The target is a cytoplasmic protein from Myxococcia, and the sequence shown may be one domain of it: MTRKMLFLVFTDEACRQNHALLYATDLRSKGHDVKVILEGAATGSFRLLDDKESMFSRLFARAKDMGIIAGACKRASGGCATGREDRNVADIVEREGVQMLSDLEGHAGIEAFVRDGYEVVVF

The binder is a nanobody of 116 residues, and the starting design is: QVQLQESGGGLVQPGGSLRLSCAASGDVLSILEIGWYRQSPGKQRELVATIFVFLAPDHVYSVKGRFTISRENAKNAWYLQMNSLKPEDTGVYYCHAFLWTERSSWGQGTQVTVSS

Residues are numbered sequentially along each chain as shown, not by an antibody scheme. The complexes are modelled, and every gain, loss or tie reported here is a computational estimate, not a measurement.

In the starting model, the nanobody lies mainly against helical parts of the target, from Leu22 to Ser29 and from Met55 to Asp65, and its third loop reaches the neighbouring loop residue Glu53. In CDR1, binder Leu32 rests on target Met55, while binder Glu33 forms a salt bridge with target Arg58. In CDR2, binder Phe52 covers target Arg58, Leu59 and Arg62, and binder Phe54 sits on target Leu22 and Asp26. Binder His59 contacts target Ser29 and hydrogen-bonds to its backbone, and its own backbone bonds to target Arg62. Framework Tyr61 lies on target Asp65. In CDR3, binder Phe98 contacts target Glu53, Met55 and Arg58, Trp100 contacts Leu22 and Met55, and Glu102 touches Ser54 and Met55 while hydrogen-bonding to the backbone of Met55. This is the first working design.

The first candidate carries p.Phe52Pro + p.Phe54Val + p.Ser104Leu. The two phenylalanines make the CDR2 contacts just described, and binder Ser104 only grazes target Glu53. What happens to predicted binding with this triple swap is that it goes down, by a wide margin, and the working design is kept. The model no longer places the binder with confidence, so no new contacts can be read. Both CDR2 swaps give up an aromatic ring, which may cost nonpolar cover, but the three effects cannot be separated.

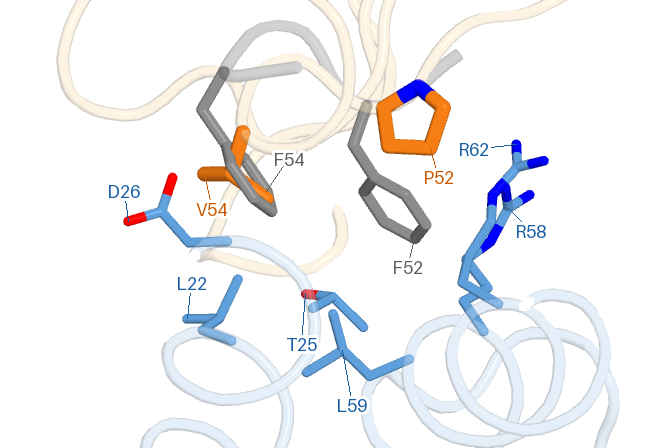
Close-up of p.Phe52Pro and p.Phe54Val near target Leu22, Asp26, Arg58, Leu59 and Arg62, with the old side chains gray, the new ones orange and the target's residues blue. Dashes in these pictures mark polar contacts in a single prediction; the text goes by what most predictions agree on, which may be fewer bonds.

The next candidate is p.Phe52Gln + p.Leu99Ser + p.Glu102Gly. Binder Phe52 covers target Arg58, Leu59 and Arg62, Leu99 makes slight contact with Met55, and Glu102 holds the Met55 backbone. With these swaps in place, binding to the target is predicted to be far weaker than for the running best, which stays unchanged. The binding pose is again uncertain. Glycine has no side chain with which to replace the hydrogen bond of Glu102, and glutamine is more polar than phenylalanine; either could contribute.

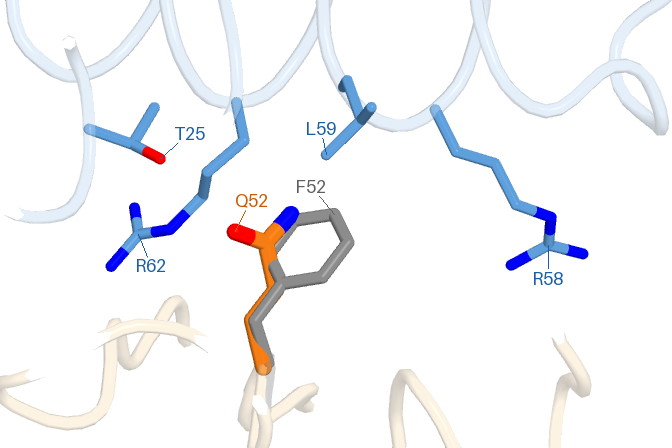
Close-up of p.Phe52Gln, laid onto the earlier design's pose, with target Arg58, Leu59 and Arg62.

Another candidate combines p.Leu55Gly + p.Leu99Lys + p.Ser104Glu. Binder Leu55 lies loosely along target Thr25, Asp26, Ser29 and Arg62, while Leu99 and Ser104 lightly touch Met55 and Glu53. For this variant, the interface with the target is predicted to bind much worse, and the working design stands. No dependable arrangement emerges. One plausible contribution is charge, since a glutamate at binder position 104 would face the like-charged target Glu53, though the set does not isolate it.

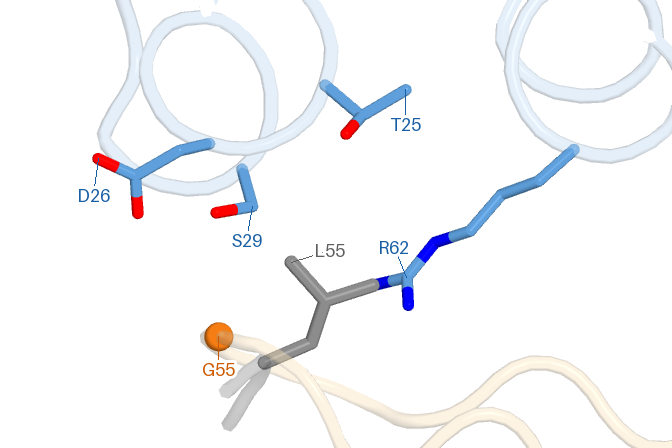
Close-up of p.Leu55Gly with target Thr25, Asp26, Ser29 and Arg62.

A single swap follows, p.Phe54Tyr, at the CDR2 residue resting on target Leu22 and Asp26. Flag on p.Phe54Tyr: possible gain in predicted affinity, and it becomes the working design. Tyr54 keeps both contacts, adds packing against target Thr25 and forms a hydrogen bond with it. The likely reason is that tyrosine retains the aromatic ring and brings a hydroxyl group, which phenylalanine lacks.

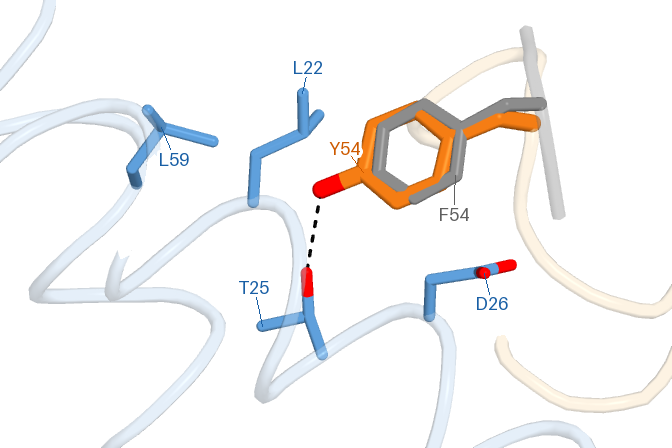
Close-up of p.Phe54Tyr with target Leu22, Thr25, Asp26 and Leu59.

From there, a candidate tests p.Tyr54Phe + p.Ala56Pro + p.Arg103Ser. Binder Tyr54 has the contacts just listed, Ala56 lies lightly near target Ser29, and Arg103 has no steady contact. Logged against the running best, this variant is predicted to be worse, and it is not carried forward. Phe54 returns to target Leu22 and Asp26 without the Thr25 interactions; Pro56 still only brushes Ser29, and Ser103 touches nothing steadily. Loss of the tyrosine hydroxyl fits the result, although the other two swaps may also matter.

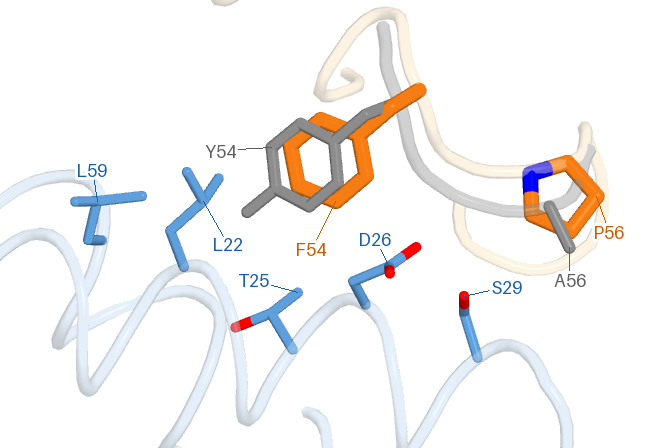
Close-up of p.Tyr54Phe and p.Ala56Pro with target Leu22, Thr25, Asp26 and Ser29.

The next set is p.Leu55Ile + p.Phe98Met + p.Trp100Phe. Binder Leu55 now packs against target Thr25, Ser29 and Arg62; Phe98 covers Glu53, Met55 and Arg58; Trp100 covers Leu22 and Met55. What happens to modelled binding with these swaps is that it goes down sharply, so the working design remains. The pose cannot be trusted. All three replacements are still nonpolar, which suggests that side-chain size and shape matter here as well as polarity, but not at which position.

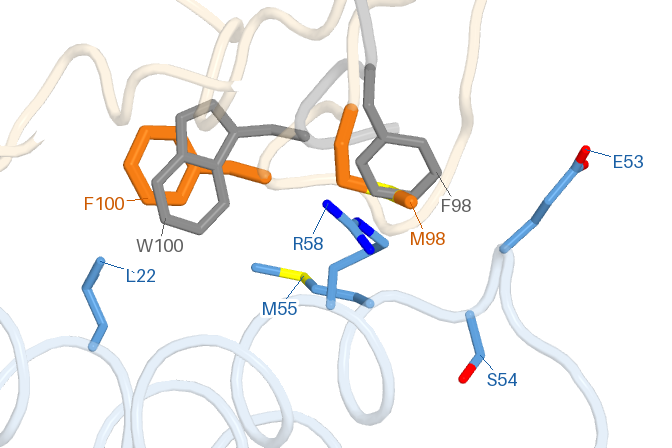
Close-up of p.Phe98Met and p.Trp100Phe with target Leu22, Glu53, Met55 and Arg58.

Three CDR2 residues change together in p.Phe52Ser + p.Leu55Pro + p.His59Gly. Binder Phe52 and Leu55 keep the contacts already described, and His59 rests on target Ser29 and Met66 while its backbone bonds to Arg62. With the three swaps in place, binding is predicted to be far weaker than for the running best, which is retained. No reliable contacts remain to describe. Serine and glycine are much smaller than the residues they replace, so lost cover is a reasonable, unseparated explanation.

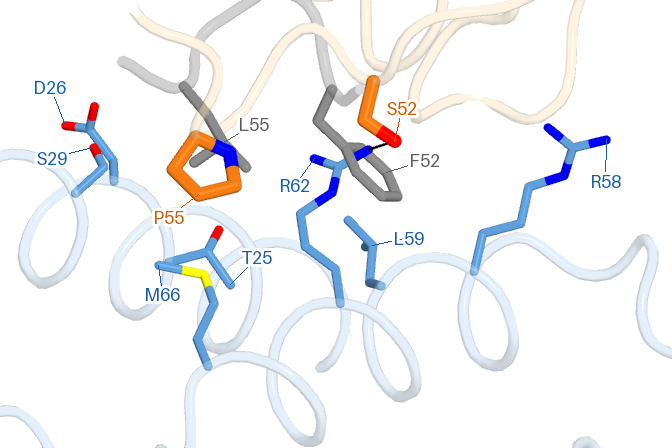
Close-up of p.Phe52Ser and p.Leu55Pro with target Thr25, Ser29, Arg58, Leu59 and Arg62.

The candidate p.Phe52Tyr + p.Phe98His + p.Glu102Leu alters one CDR2 and two CDR3 residues. Phe52 lies over target Arg58, Leu59 and Arg62, Phe98 over Glu53, Met55 and Arg58, and Glu102 packs on Met55 and hydrogen-bonds to its backbone. For this variant, the interface is predicted to bind much worse, and the working design is unchanged. The model does not settle on a pose. A leucine side chain cannot make the hydrogen bond of Glu102, which may be part of the loss.

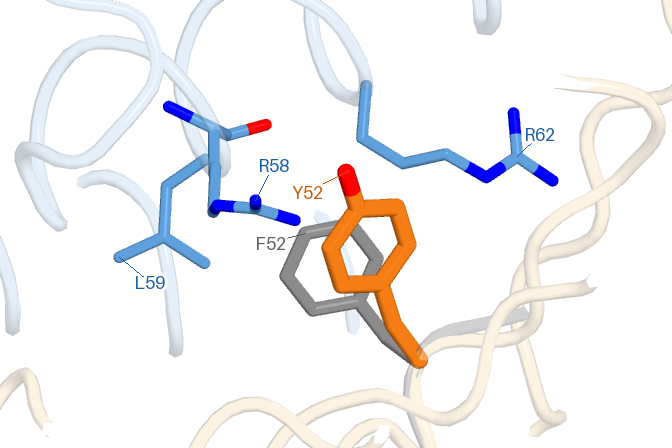
Close-up of p.Phe52Tyr, laid onto the earlier design's pose, with target Arg58, Leu59 and Arg62.

Next comes p.Phe52Ala + p.Tyr54Phe + p.Phe98Tyr. The old residues are the cover over target Arg58, Leu59 and Arg62, the hydrogen-bonding partner of Thr25, and the CDR3 ring against Glu53, Met55 and Arg58. Flag on this combination: possible loss of predicted affinity, and a large one, so it is set aside. Its placement is too uncertain for contacts to be assigned. Alanine offers far less nonpolar surface than phenylalanine, a likely but unisolated contributor.

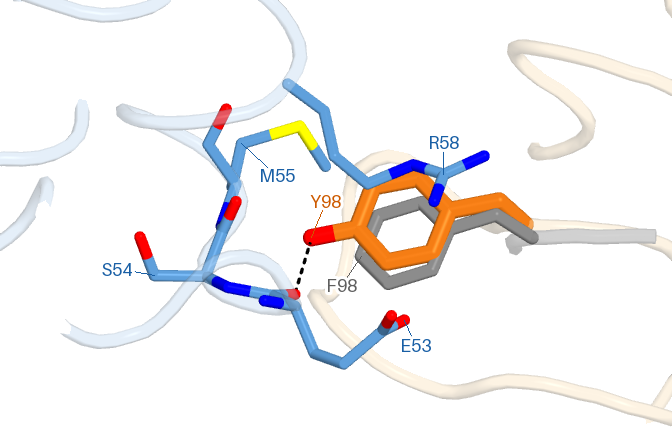
Close-up of p.Phe98Tyr with target Glu53, Ser54, Met55 and Arg58.

One swap is then tested alone, p.Phe98Asp, replacing the same CDR3 ring. Logged against the running best, p.Phe98Asp is predicted to be far worse, and the working design holds. The confident pose is lost with this change alone. Aspartate might seem suited to target Arg58, but it is small and charged; it gives up nonpolar cover over Met55 and brings a negative charge towards Glu53, which probably outweighs any such benefit.

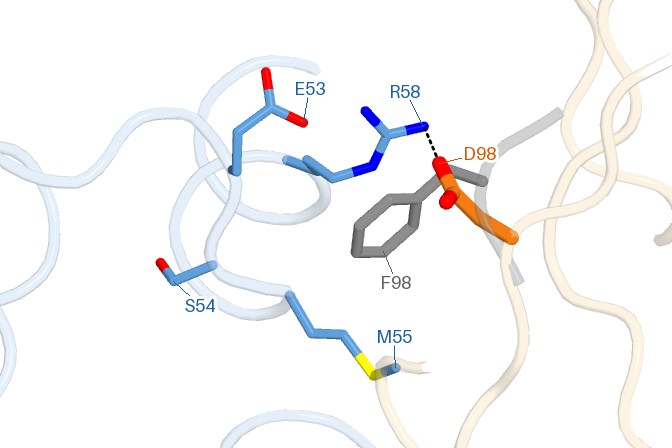
Close-up of p.Phe98Asp with target Glu53, Met55 and Arg58.

The swap p.Phe52Gln returns, this time by itself, at the residue covering target Arg58, Leu59 and Arg62. What happens to predicted binding with p.Phe52Gln is that it goes down, again by a wide margin, and the working design stays. No firm pose survives. Because nothing else changes, the predicted loss belongs to this position: polar glutamine seems a poor substitute for a nonpolar side chain here.

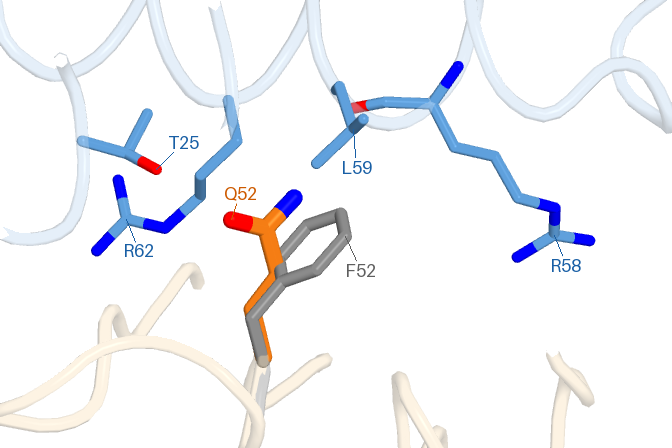
Close-up of p.Phe52Gln alone, laid onto the earlier design's pose, with target Arg58, Leu59 and Arg62.

Another CDR2 set is p.Tyr54Asn + p.Ala56Glu + p.His59Tyr. Binder Tyr54 packs on target Leu22, Thr25 and Asp26 and bonds to Thr25, Ala56 skims Ser29, and His59 lies on Ser29 and Met66. With this set in place, binding is predicted to be far weaker than for the running best, which is kept. The new contacts cannot be read with confidence. Asparagine is polar but has no aromatic ring, so it may not replace tyrosine's packing; the other swaps could be equally responsible.

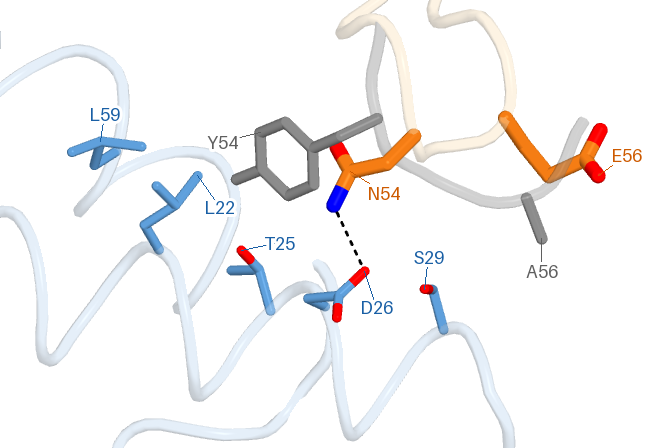
Close-up of p.Tyr54Asn and p.Ala56Glu with target Leu22, Thr25, Asp26 and Ser29.

Three nearby positions change in p.Phe52Tyr + p.Tyr54Pro + p.Leu55Tyr. Together the old side chains cover target residues from Leu22 to Ser29 and from Arg58 to Arg62. For this variant, the interface is predicted to bind much worse, and nothing is carried forward. The docking is unresolved. Proline at position 54 lacks both the ring and the hydroxyl of tyrosine, a plausible cost that the combination leaves unproven.

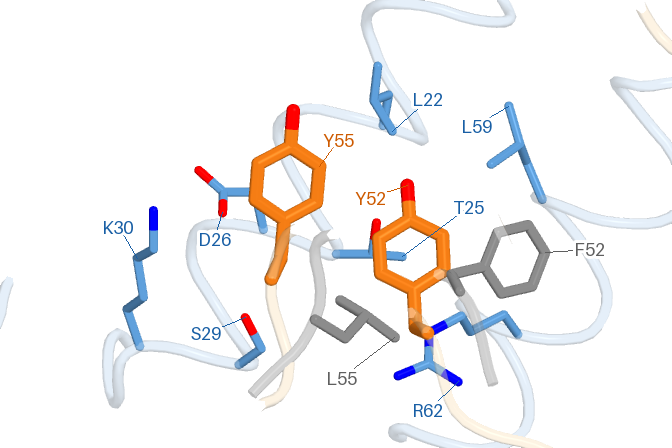
Close-up of p.Phe52Tyr and p.Leu55Tyr with target Thr25, Ser29, Leu59 and Arg62.

The candidate p.Ile31Met + p.Leu32Phe + p.Phe52Met spans CDR1 and CDR2. Binder Ile31 has no steady contact, Leu32 packs on target Met55, and Phe52 covers Arg58, Leu59 and Arg62. Flag on these swaps: possible gain in predicted affinity, and all three enter the working design. Phe32 keeps Met55 and adds Leu59, while Met52 keeps Arg58 and Arg62 but gives up Leu59. Met31 still touches nothing steadily, and Tyr54 loses its packing on Thr25. The larger Phe32 probably compensates for the Leu59 contact lost by Met52, which is itself still nonpolar.

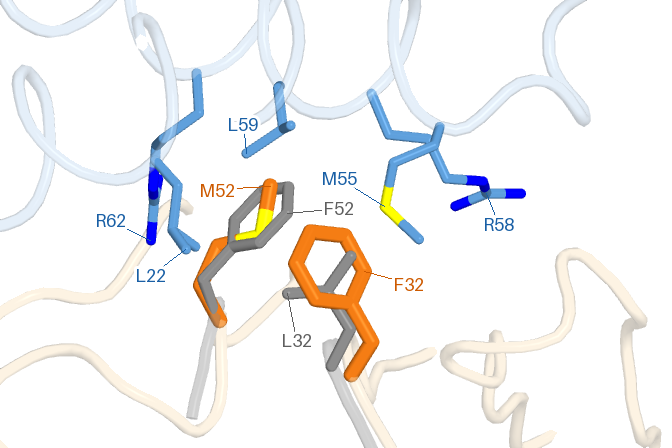
Close-up of p.Leu32Phe and p.Phe52Met with target Met55, Arg58, Leu59 and Arg62.

The swap p.Ser30Gly is tried alone in CDR1, where Ser30 has no steady target contact. Logged against the running best, p.Ser30Gly is predicted to be about equivalent, and the working design keeps Ser30. Gly30 makes no steady contact either, which fits a neutral result.

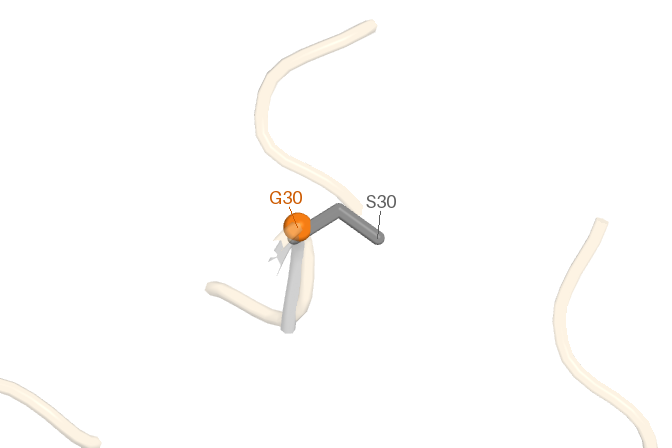
Close-up of p.Ser30Gly, with no target residue close enough to be drawn.

The set p.Val28Thr + p.Phe98Leu + p.Ser104His joins CDR1 to CDR3. Binder Val28 is clear of the target, Phe98 packs on target Glu53, Met55 and Arg58, and Ser104 now hydrogen-bonds to Glu53. What happens to predicted binding with this set is that it goes up, and all three swaps are carried forward. Leu98 keeps only Arg58, whereas His104 packs on Glu53 and its side chain bonds to the Glu53 backbone. Thr28 stays out of contact. Elsewhere, binder Glu33 also packs on Arg58, Met52 regains Leu59 and the Ala56 backbone bonds to Ser29, while Glu102 loses its hydrogen bond to Met55. Histidine's greater size may help it cover Glu53, but its share of the gain is not isolated.

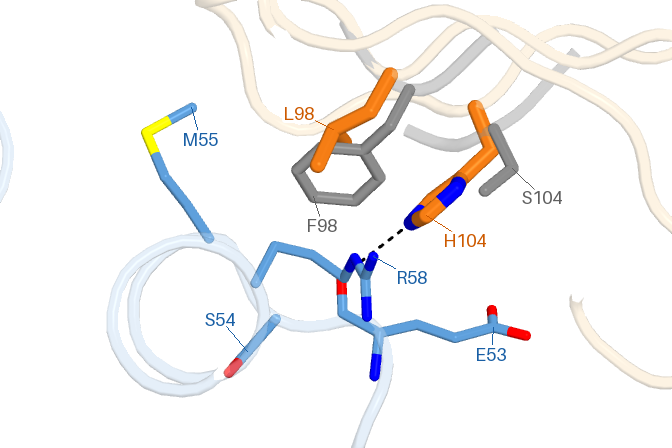
Close-up of p.Phe98Leu and p.Ser104His with target Glu53, Met55 and Arg58.

The candidate p.Leu29Ser + p.Val53Pro + p.Pro57Glu changes one CDR1 and two CDR2 residues, none with a steady target contact. With these swaps in place, binding is predicted to be stronger than for the running best, and the set is adopted. None of the new residues gains a steady contact. Binder Tyr37 now packs on target Glu53 and Leu98 regains Met55, while Met52 again loses Leu59. These small shifts do not clearly explain the gain, nor do they show which swap matters.

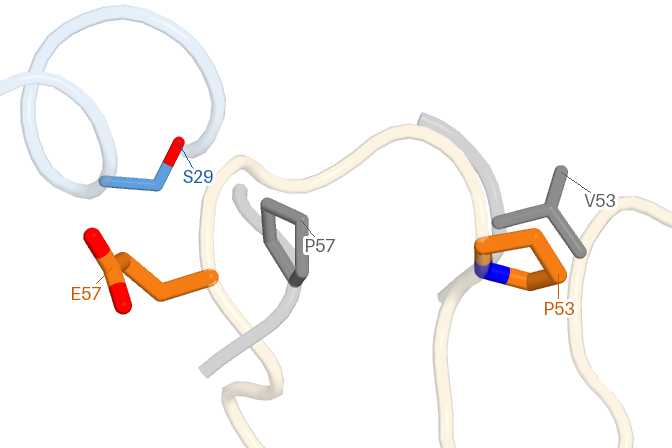
Close-up of p.Val53Pro and p.Pro57Glu with target Ser29.

This candidate is the overall best. It differs from the starting design at ten positions and is predicted to bind far better, with a confident modelled interface: QVQLQESGGGLVQPGGSLRLSCAASGDTSSMFEIGWYRQSPGKQRELVATIMPYLAEDHVYSVKGRFTISRENAKNAWYLQMNSLKPEDTGVYYCHALLWTERHSWGQGTQVTVSS

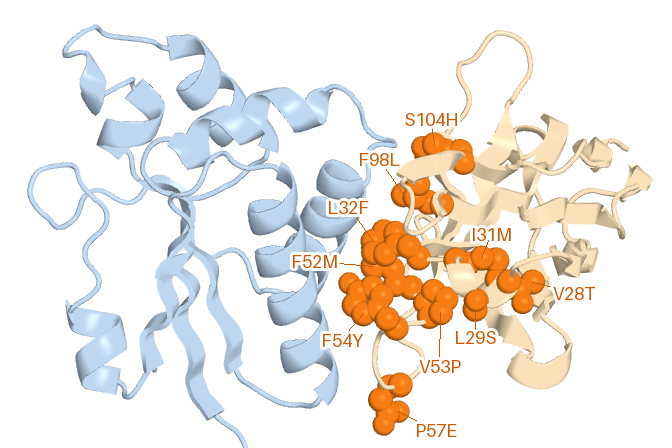
The whole final complex, with the target pale blue, the binder pale orange and the side chains that differ from the starting design shown as orange spheres.

Taken together, the predictions favor a binder that lays nonpolar side chains across the target's helical face and places polar groups at its edges. Position 52 needs a nonpolar side chain over target Arg58 and Arg62: phenylalanine and methionine both appear in confident models, while glutamine alone is strongly disfavored. Proline, serine, alanine and tyrosine appear there only in failing combinations, so their own effects remain open. Position 54 favors tyrosine, which pairs an aromatic ring over Leu22 with a hydrogen bond to Thr25; this is the clearest single-swap gain.

In CDR3, position 98 accepts phenylalanine or leucine near Met55 and Arg58, but aspartate alone is strongly disfavored. Histidine at 104 suits Glu53 in the final model, whereas glutamate there risks like-charge repulsion. In CDR1, Phe32 covers Met55 and Leu59, and Glu33, never varied, pairs its negative charge with Arg58. Leu55, His59, Trp100 and Glu102 also deserve caution: every set that replaces one of them is predicted to do far worse, though none is tested alone. Finally, residues away from the target are not all equal. Glycine at 30 is neutral, yet the swaps at 29, 53 and 57 together bring a predicted gain that direct contacts do not explain.